# A minibinder for a polyhydroxyalkanoic acid system protein

The target is a polyhydroxyalkanoic acid system protein from Chloroflexota.

Target sequence: MEIRRHHNMTMDAAVQLSDQILPGFIEQADDNVSNIQRQWDGNVLRFAFHIHGMNIKGTFLVTDDEIIIESELPFMARPFEGRVRSAIEQQLDIFLS

Starting binder sequence: NKFKLKKMSKKDKKTYYKRRISSLKDSKEYAKEMLEYAEKMLKKLPDTEENRAKREDIKNVIRNAKKDIKSTSRKLRRTIAKLLALS

In silico complex, binder last:
């Protein structure tokens, strides 16, 4: 799964925005999400969490004009990819508007 | 958020609990959908050595989805009780 959005911010502002997105997702996250981890490595945020016996991981890549979210969903999560994509895109569009 | 909740007005607490209840209902329904899907997938996947790892992943999802349905149901009942206690 890959999601791209353009931004007209500085890289530092886009990094700060990306870091703020996670609390909004946690607040709206499925109650069964646990073991949330995140770590910045320069302009890459690496995230992981657990849901229903599945470990999900991915990255937020922040460039000077884009935010790129990548995650390889496990086999069992693939039927729900459209729901996850729509939720992430909605949050990004709110923050980038 | 228990600390922030103690500082909230009664009206704001009611709004919080109502949103919490709606979210818990969605989480429970999602867990049920995952359980049904995983059970169907396990039935379709032949019990062969080639499929062993994938079948174990599906069985693990079934176990965890069942646990999550039970846990979410308990949280939902407690949250409804908290909302009613504000009346």
């Amino acid at each position: 799964m890959e999601i791209r959005r353009h931004h007209n911010m500085t890289m530092d502002a886009a990094v700060q925005l990306s870091d703020q997105i996670l609390p909004g997702f946690i607040e709206q996250a499925d109650d069964n999400v646990s073991n949330i981890q995140r770590q910045w490595d320069g302009n890459v945020l690496r995230f992981a969490f657990h849901i229903h016996g599945m470990n999900i991981k991915g990255t937020f890549l922040v460039t000077d004009d884009e935010i790129i979210i990548e995650s390889e969903l496990p086999f069992m999560a693939r039927p729900f990819e459209g729901r996850v994509r729509s939720a992430i895109e909605q949050q990004l569009d709110i923050f980038l508007s | 958020n228990k600390f922030k909740l103690k500082k909230m007005s009664k009206k704001d607490k009611k709004t919080y609990y109502k949103r919490r209840i709606s979210s818990l209902k969605d989480s429970k329904e999602y867990a049920k959908e995952m359980l049904e899907y995983a059970e169907k997938m396990l039935k379709k996947l032949p019990d062969t050595e080639e499929n062993r790892a994938k079948r174990e992943d599906i069985k693990n999802v079934i176990r965890n989805a069942k646990k999550d349905i039970k846990s979410t149901s308990r949280k939902l009942r407690r949250t409804i009780a908290k909302l009613l206690a504000l009346s």

All structures and binding outcomes here are computational predictions, and none has been measured.

## N64G

N64, in the binder's third helix, rests against the target's loop residues H52 and G53. With glycine there, the mutant ranks better and becomes the baseline.

G64 hardly reaches the loop, and binder N60 loses its hydrogen bond to the backbone of target G53. However, binder D68 gains one to the backbone of target H52. Removing the side chain probably lets the loop settle more favorably against the helix.

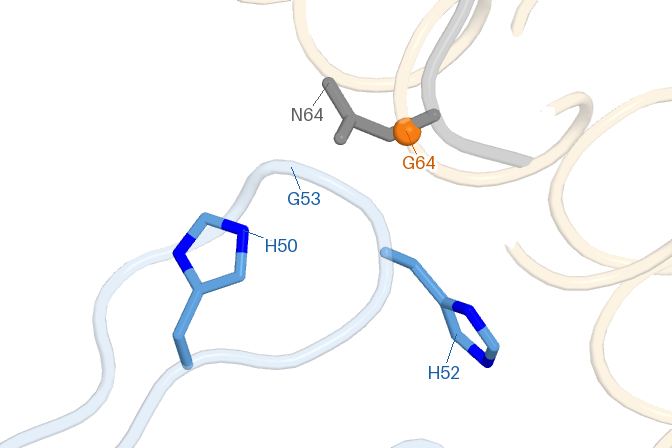
N64G beside target H50, H52 and G53, with the old side chain gray, the new one orange and target residues blue. Only one of the repeated predictions is pictured each time, with dashes for its possible hydrogen bonds; the text counts only contacts that most of the models share.

## Y30F + M34L + K75S

In the binder's second helix, Y30 touches target H52 and F80, and M34 touches those two and M54. Binder K75 forms a salt bridge with target D31. The mutant is expected to be a stronger binder, and all three mutations are carried forward.

F30 and L34 both keep H52 and F80, while the salt bridge and two other contacts with target D31 disappear. Plain hydrocarbon side chains may suit these two target rings, though no mutation can be credited individually.

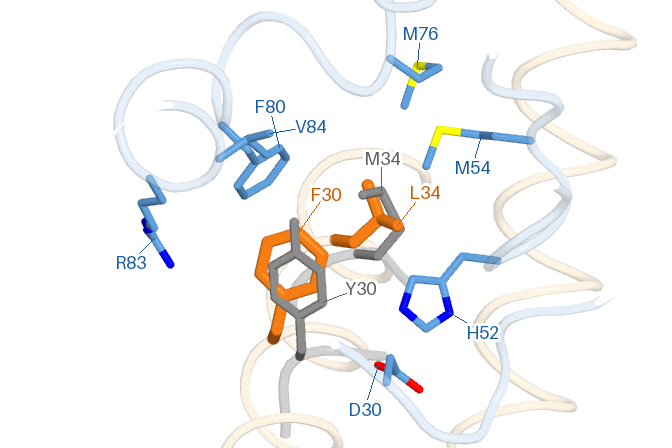
M34L and Y30F with target residues including H52, M54 and F80.

## S27K + A38P + I58F

Binder S27 grazes target A29 and D30, A38 grazes M76, and I58 lies against F75 and M76. This combination ranks far worse than the baseline.

No reliable complex is predicted, so contacts cannot be compared. Proline is the likeliest cause, since it removes a backbone hydrogen bond donor within the second helix.

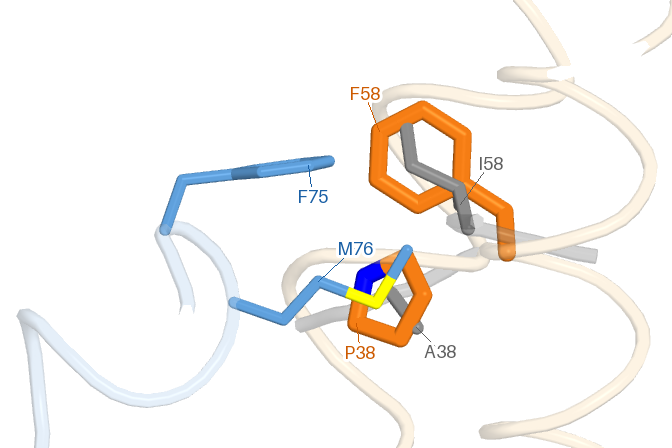
I58F and A38P near target F75 and M76.

## A31I + Y37H + D57G

Binder A31 only brushes target H52, Y37 covers target M76, P79 and F80, and D57 touches target F75. The mutant ranks about level with the baseline and is set aside.

I31 reaches target H52 as binder F30 loses it. H37 gives up target M76 and G57 leaves the interface, but binder M41 picks up target F75 and M76. Gains and losses may simply cancel.

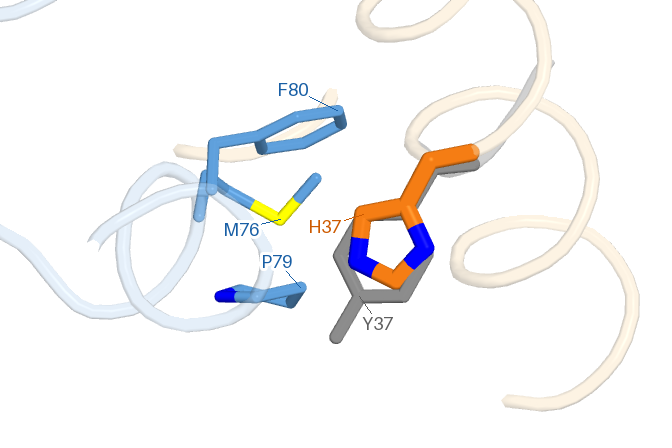
Y37H with target M76, P79 and F80.

## A31L + V61H + T72L

Binder A31 is at the edge of target H52, V61 sits against target M54 and M76, and T72 hydrogen-bonds to target N32. By the score, the mutant is inferior.

H61 keeps both methionines and bonds to the backbone of target H52, but L72 cannot bond to N32. L31 meets H52, while binder F30 and L34 both lose it. The added bulk may displace the histidine from its existing partners.

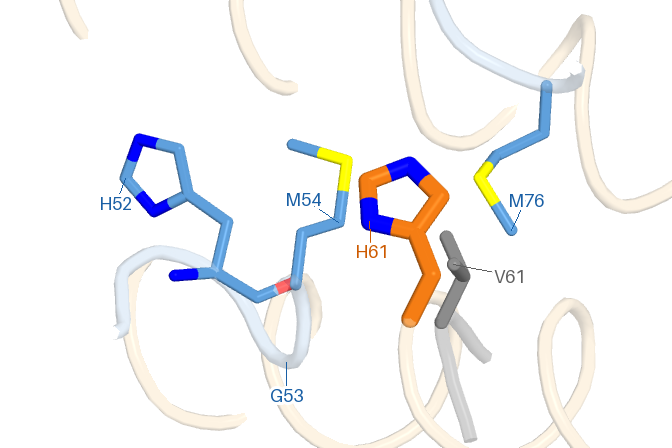
V61H among target H52, G53, M54 and M76.

## S23N

S23, in the binder's second helix, makes only glancing contact with target Q28. Asparagine leaves the ranking essentially unchanged and is not kept.

N23 finds no lasting partner, which suggests that a small polar residue at this rim position contributes little.

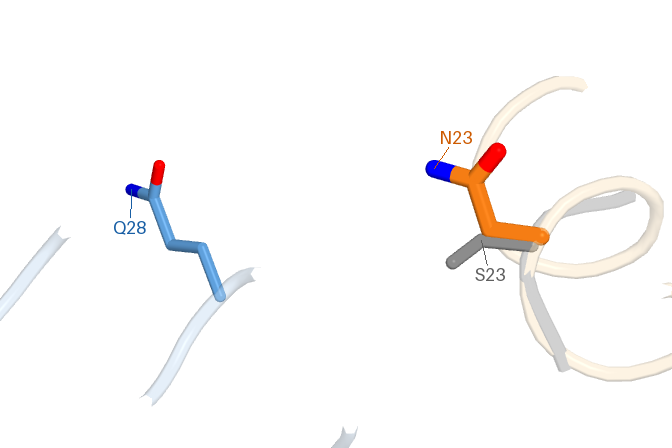
S23N near target Q28.

## L24N + F30L + G64N

Binder L24 skims target D31, F30 contacts target H52 and F80, and G64 lies just off target H52 and G53. The mutant is expected to be a weaker binder than the baseline.

N24 remains peripheral, and L30 keeps F80 but loses H52. N64 restores its original loop contacts, along with binder N60's hydrogen bond. Reversing the beneficial N64G plausibly explains part of the decline, and losing the ring at binder position 30 may add to it.

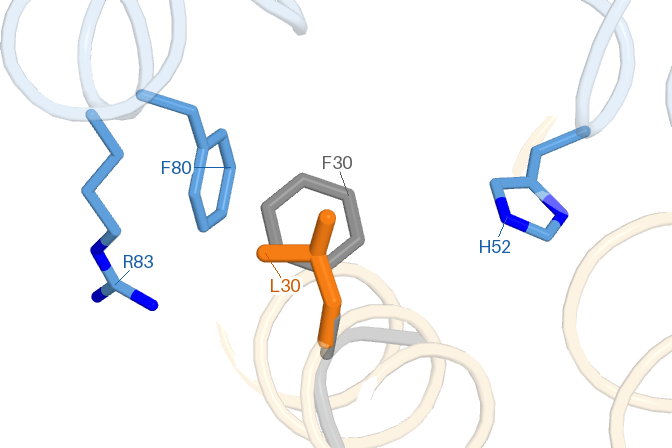
F30L with target H52, F80 and R83.

## L24I + N60F + D68E

Binder L24 and N60 are marginal, near target D31 and the H52–G53 loop respectively. Binder D68 touches target N32 and hydrogen-bonds to both the side chain and backbone of H52. The mutant ranks far worse.

The prediction yields no trustworthy binding arrangement. Glutamate keeps the charge, but its extra methylene could misplace the carboxylate. A bulky F60 might also crowd the loop.

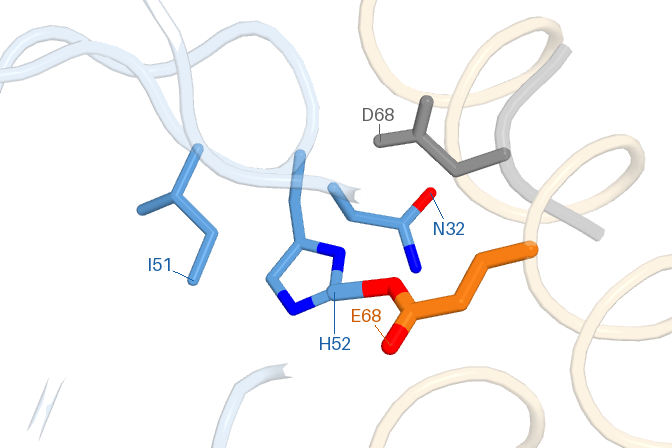
D68E beside target N32, I51 and H52.

## A38D + D68H + T72S

Binder A38 lies just short of target M76, while D68 and T72 hydrogen-bond to target H52 and N32 respectively. A much weaker binder is predicted.

H68 bonds to N32 but makes neither of aspartate's bonds to H52, and S72 loses steady contact. D38 places a charge against the nonpolar M76. Both the broken polar network and that mismatch are plausible costs.

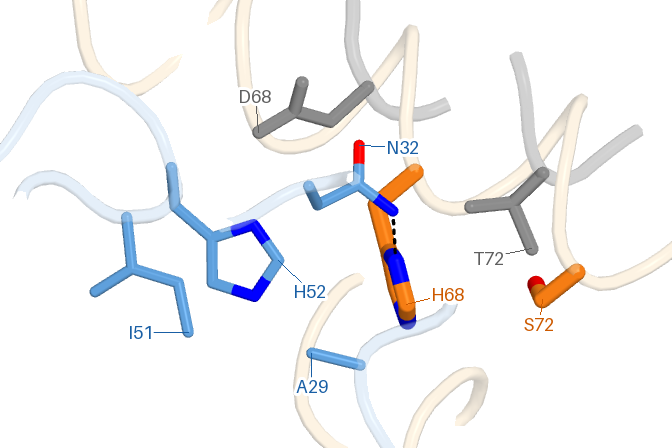
D68H and T72S with target A29, N32, I51 and H52.

## S27L + A53E + I58Y

Binder S27 lightly touches target A29 and D30, A53 has no regular partner, and I58 contacts target F75 and M76. The mutant is superior by the score and becomes the baseline with all three mutations.

L27 nestles against A29, Y58 keeps F75 and M76, and E53 stays out of the interface. Binder L24 now meets target D30, and binder R20 moves its salt bridge from target D31 to D30. Binder D57 gains target M76 as Y37 loses it. Fuller nonpolar coverage at both ends of the site is a reasonable explanation, though the contributions cannot be separated.

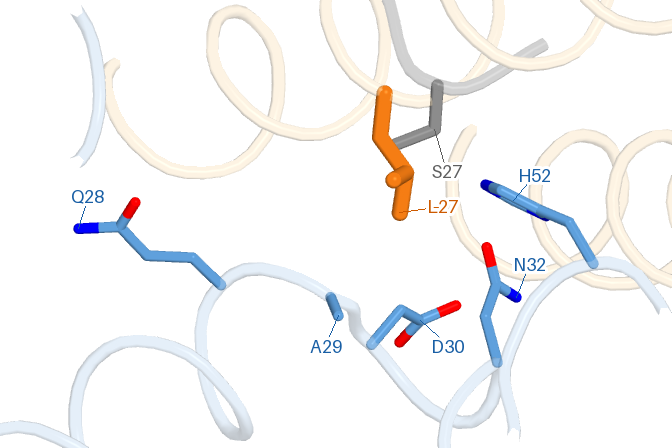
S27L near target Q28, A29, D30, N32 and H52.

## Y37F + Y58R + D68L

Binder Y37 lies against target P79 and F80, Y58 against F75 and M76, and D68 holds H52 through two hydrogen bonds. Against the new baseline, the mutant ranks far worse.

F37 keeps its partners and adds M76. R58 loses F75, L68 cannot hydrogen-bond through its side chain, and binder F30 and L34 both lose target H52. The mutations at 58 and 68 therefore look more damaging than the missing hydroxyl at 37.

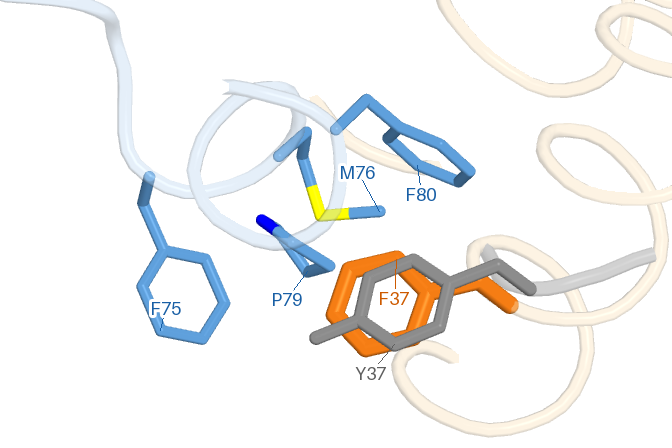
Y37F with target F75, M76, P79 and F80.

## E33L

E33, in the binder's second helix, touches target F80 and forms a salt bridge with target R83. The leucine mutant ranks about the same, so glutamate stays.

L33 retains F80, and binder F30 comes into contact with R83. The salt bridge seems dispensable, perhaps because exposed ion pairs gain little over their interactions with water.

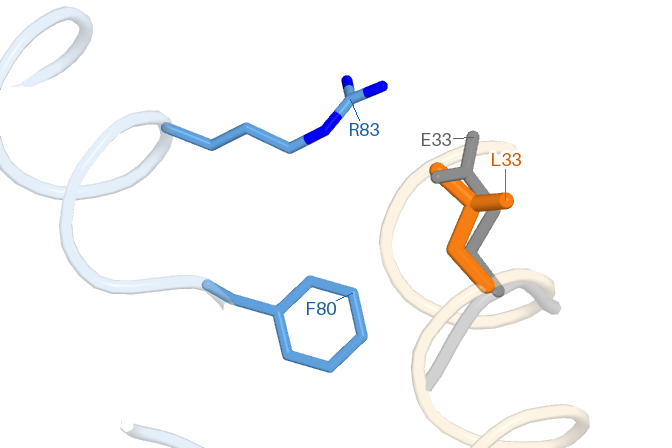
E33L beside target F80 and R83.

## L27G + L34G + K54G

Binder L27 contacts target A29, L34 contacts H52 and F80, and K54 lies along F75. The triple glycine mutant is far inferior by the score.

All three contacts fade or vanish, and small gains elsewhere do not compensate. Glycine removes nonpolar surface and tends to destabilize helices, so its benefit at binder position 64 appears specific to that spot.

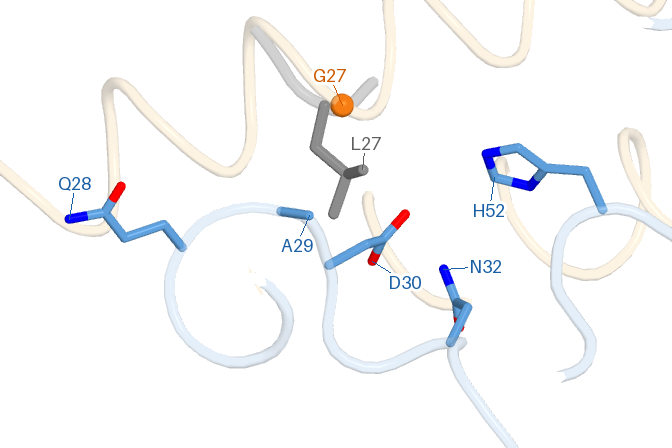
L27G near target Q28, A29, D30, N32 and H52.

## E33K

This mutation reverses the charge of binder E33, which touches target F80 and pairs with target R83. The ranking hardly moves, and the baseline is retained.

K33 touches both residues despite bringing a positive charge close to the arginine. Binder N1 also gains a hydrogen bond to target E27. Together with E33L, this suggests that charge matters little here. All three side chains keep contact with F80.

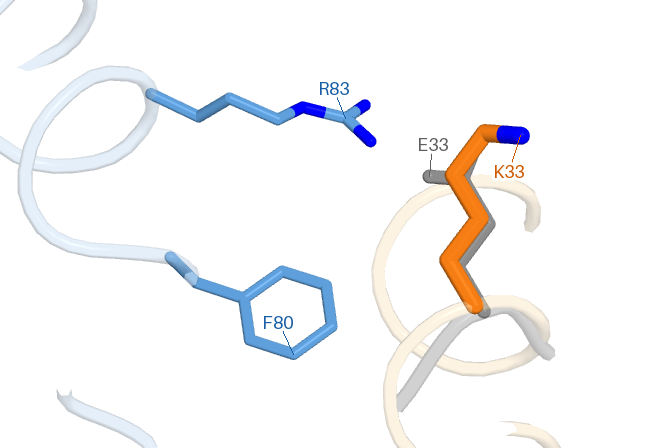
E33K beside target F80 and R83.

## R20Y + Y58K + D68P

Binder R20 forms a salt bridge with target D30, Y58 covers target F75 and M76, and D68 bonds to target H52. The mutant is expected to be a far weaker binder.

Its placement on the target is too uncertain to interpret. Proline probably disturbs the third helix while removing the carboxylate, and the other mutations take away an ion pair and an aromatic contact.

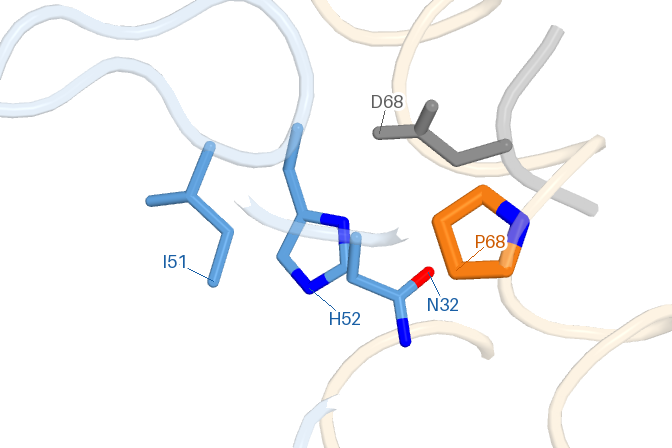
D68P with target N32, I51 and H52.

## L27Y + Y58K + A65V

Binder L27 rests on target A29, Y58 rests on F75 and M76, and A65 just reaches H52. The combination ranks far worse.

Y27 adds hydrogen bonds to target N32 and H52, and V65 also contacts H52, but binder F30 loses that histidine. K58 keeps only M76, and binder K54 and D57 lose target F75 too. Uncovering F75, perhaps with crowding around H52, seems to outweigh the new bonds.

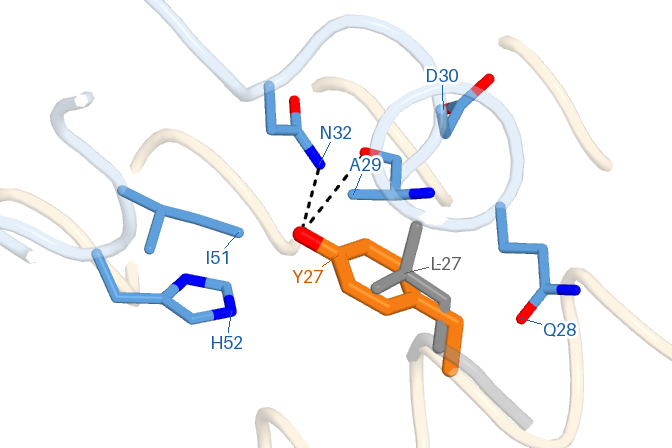
L27Y among target residues including A29, N32 and H52.

## S23T + L34E + Y58F

Binder S23 grazes target Q28, L34 sits against H52 and F80, and Y58 against F75 and M76. By the score, this mutant is greatly inferior.

T23 gains firmer contact with Q28, and E34 and F58 keep their predecessors' partners, so lost contacts do not explain the result. The likeliest cost is stripping water from a carboxylate beside target F80, although a role for the tyrosine hydroxyl cannot be excluded.

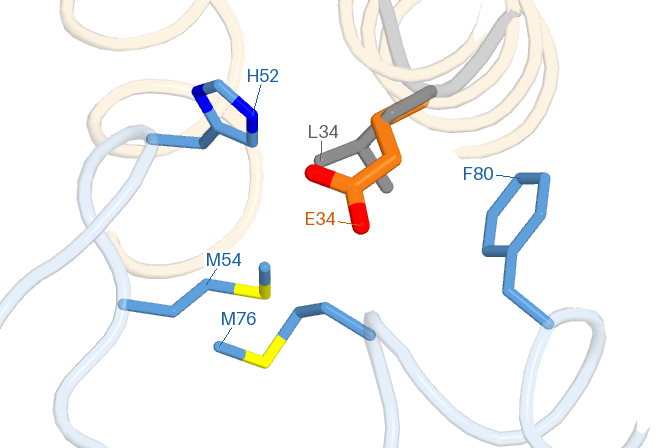
L34E with target H52, M54, M76 and F80.

## D57E

D57, in the binder's third helix, touches target F75 and M76. With glutamate, the mutant is comparable by the score and is not adopted.

E57 keeps both contacts. Neither partner offers a charge to pair with, so the exact reach of the carboxylate probably matters little.

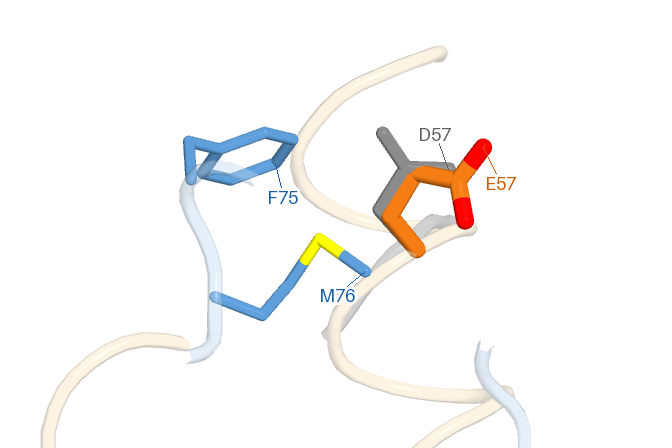
D57E beside target F75 and M76.

## R20I + S71A + T72V

Binder R20 pairs with target D30, S71 skirts the target loop from D30 to N32, and T72 hydrogen-bonds to N32. The mutant ranks worse and is not kept.

I20 cannot form the salt bridge, V72 lacks threonine's hydroxyl, and A71 stays peripheral. Binder L24 also loses target D30. A new bond from binder D68's backbone to target N32 apparently does not make up for this, suggesting that the loop prefers some polar partners.

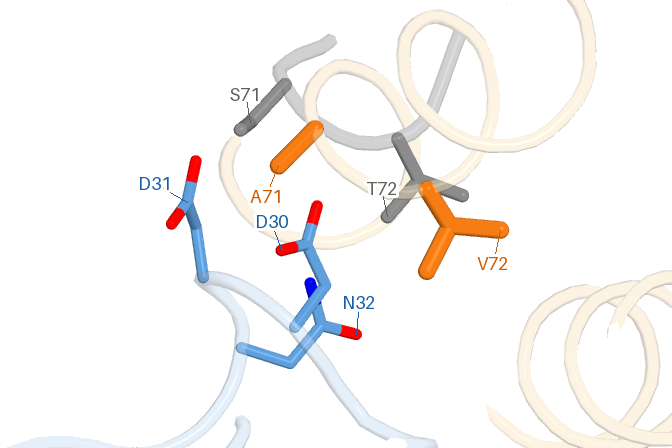
S71A and T72V near target D30, D31 and N32.

## The final design and what the target favors

The best design overall is the baseline reached with S27L + A53E + I58Y, which also carries N64G and Y30F + M34L + K75S. It ranks far better than the starting binder, and its interface is predicted with confidence.

Final binder sequence: NKFKLKKMSKKDKKTYYKRRISSLKDLKEFAKELLEYAEKMLKKLPDTEENREKREDYKNVIRGAKKDIKSTSRSLRRTIAKLLALS

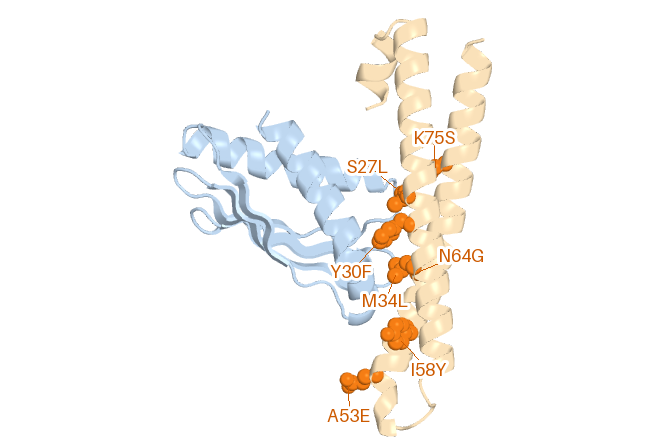
The whole final complex, with the target pale blue, the binder pale orange and side chains that differ from the start as orange spheres.

The predictions favor nonpolar coverage of the target's helical patch and neighboring M54. Binder F30 and L34 meet target H52 and F80, with F30 also reaching V84. Binder Y37 covers target P79 and F80, and V61 contacts M54 and M76. Binder Y58, flanked by K54 and D57, covers target F75 and M76. At the other end, binder L27 supplies a nonpolar contact for target A29.

Around the target's loops, the predictions favor precise polar partners and room to fit: aspartate at binder position 68 for target H52, threonine at 72 for N32, arginine at 20 for D30, and glycine at 64 beside H52 and G53. Binder S75 also hydrogen-bonds to target D30 in the final model. Every mutant that replaces D68 ranks far worse, although each has other mutations too. Of the adopted mutations, only N64G is tested alone.

Binder positions 23, 33 and 57 tolerate the single substitutions tried. The combined mutants argue against proline within the helices, glycine or an acid at 34, a positive charge at 58, and added bulk that takes target H52 away from binder F30 and L34.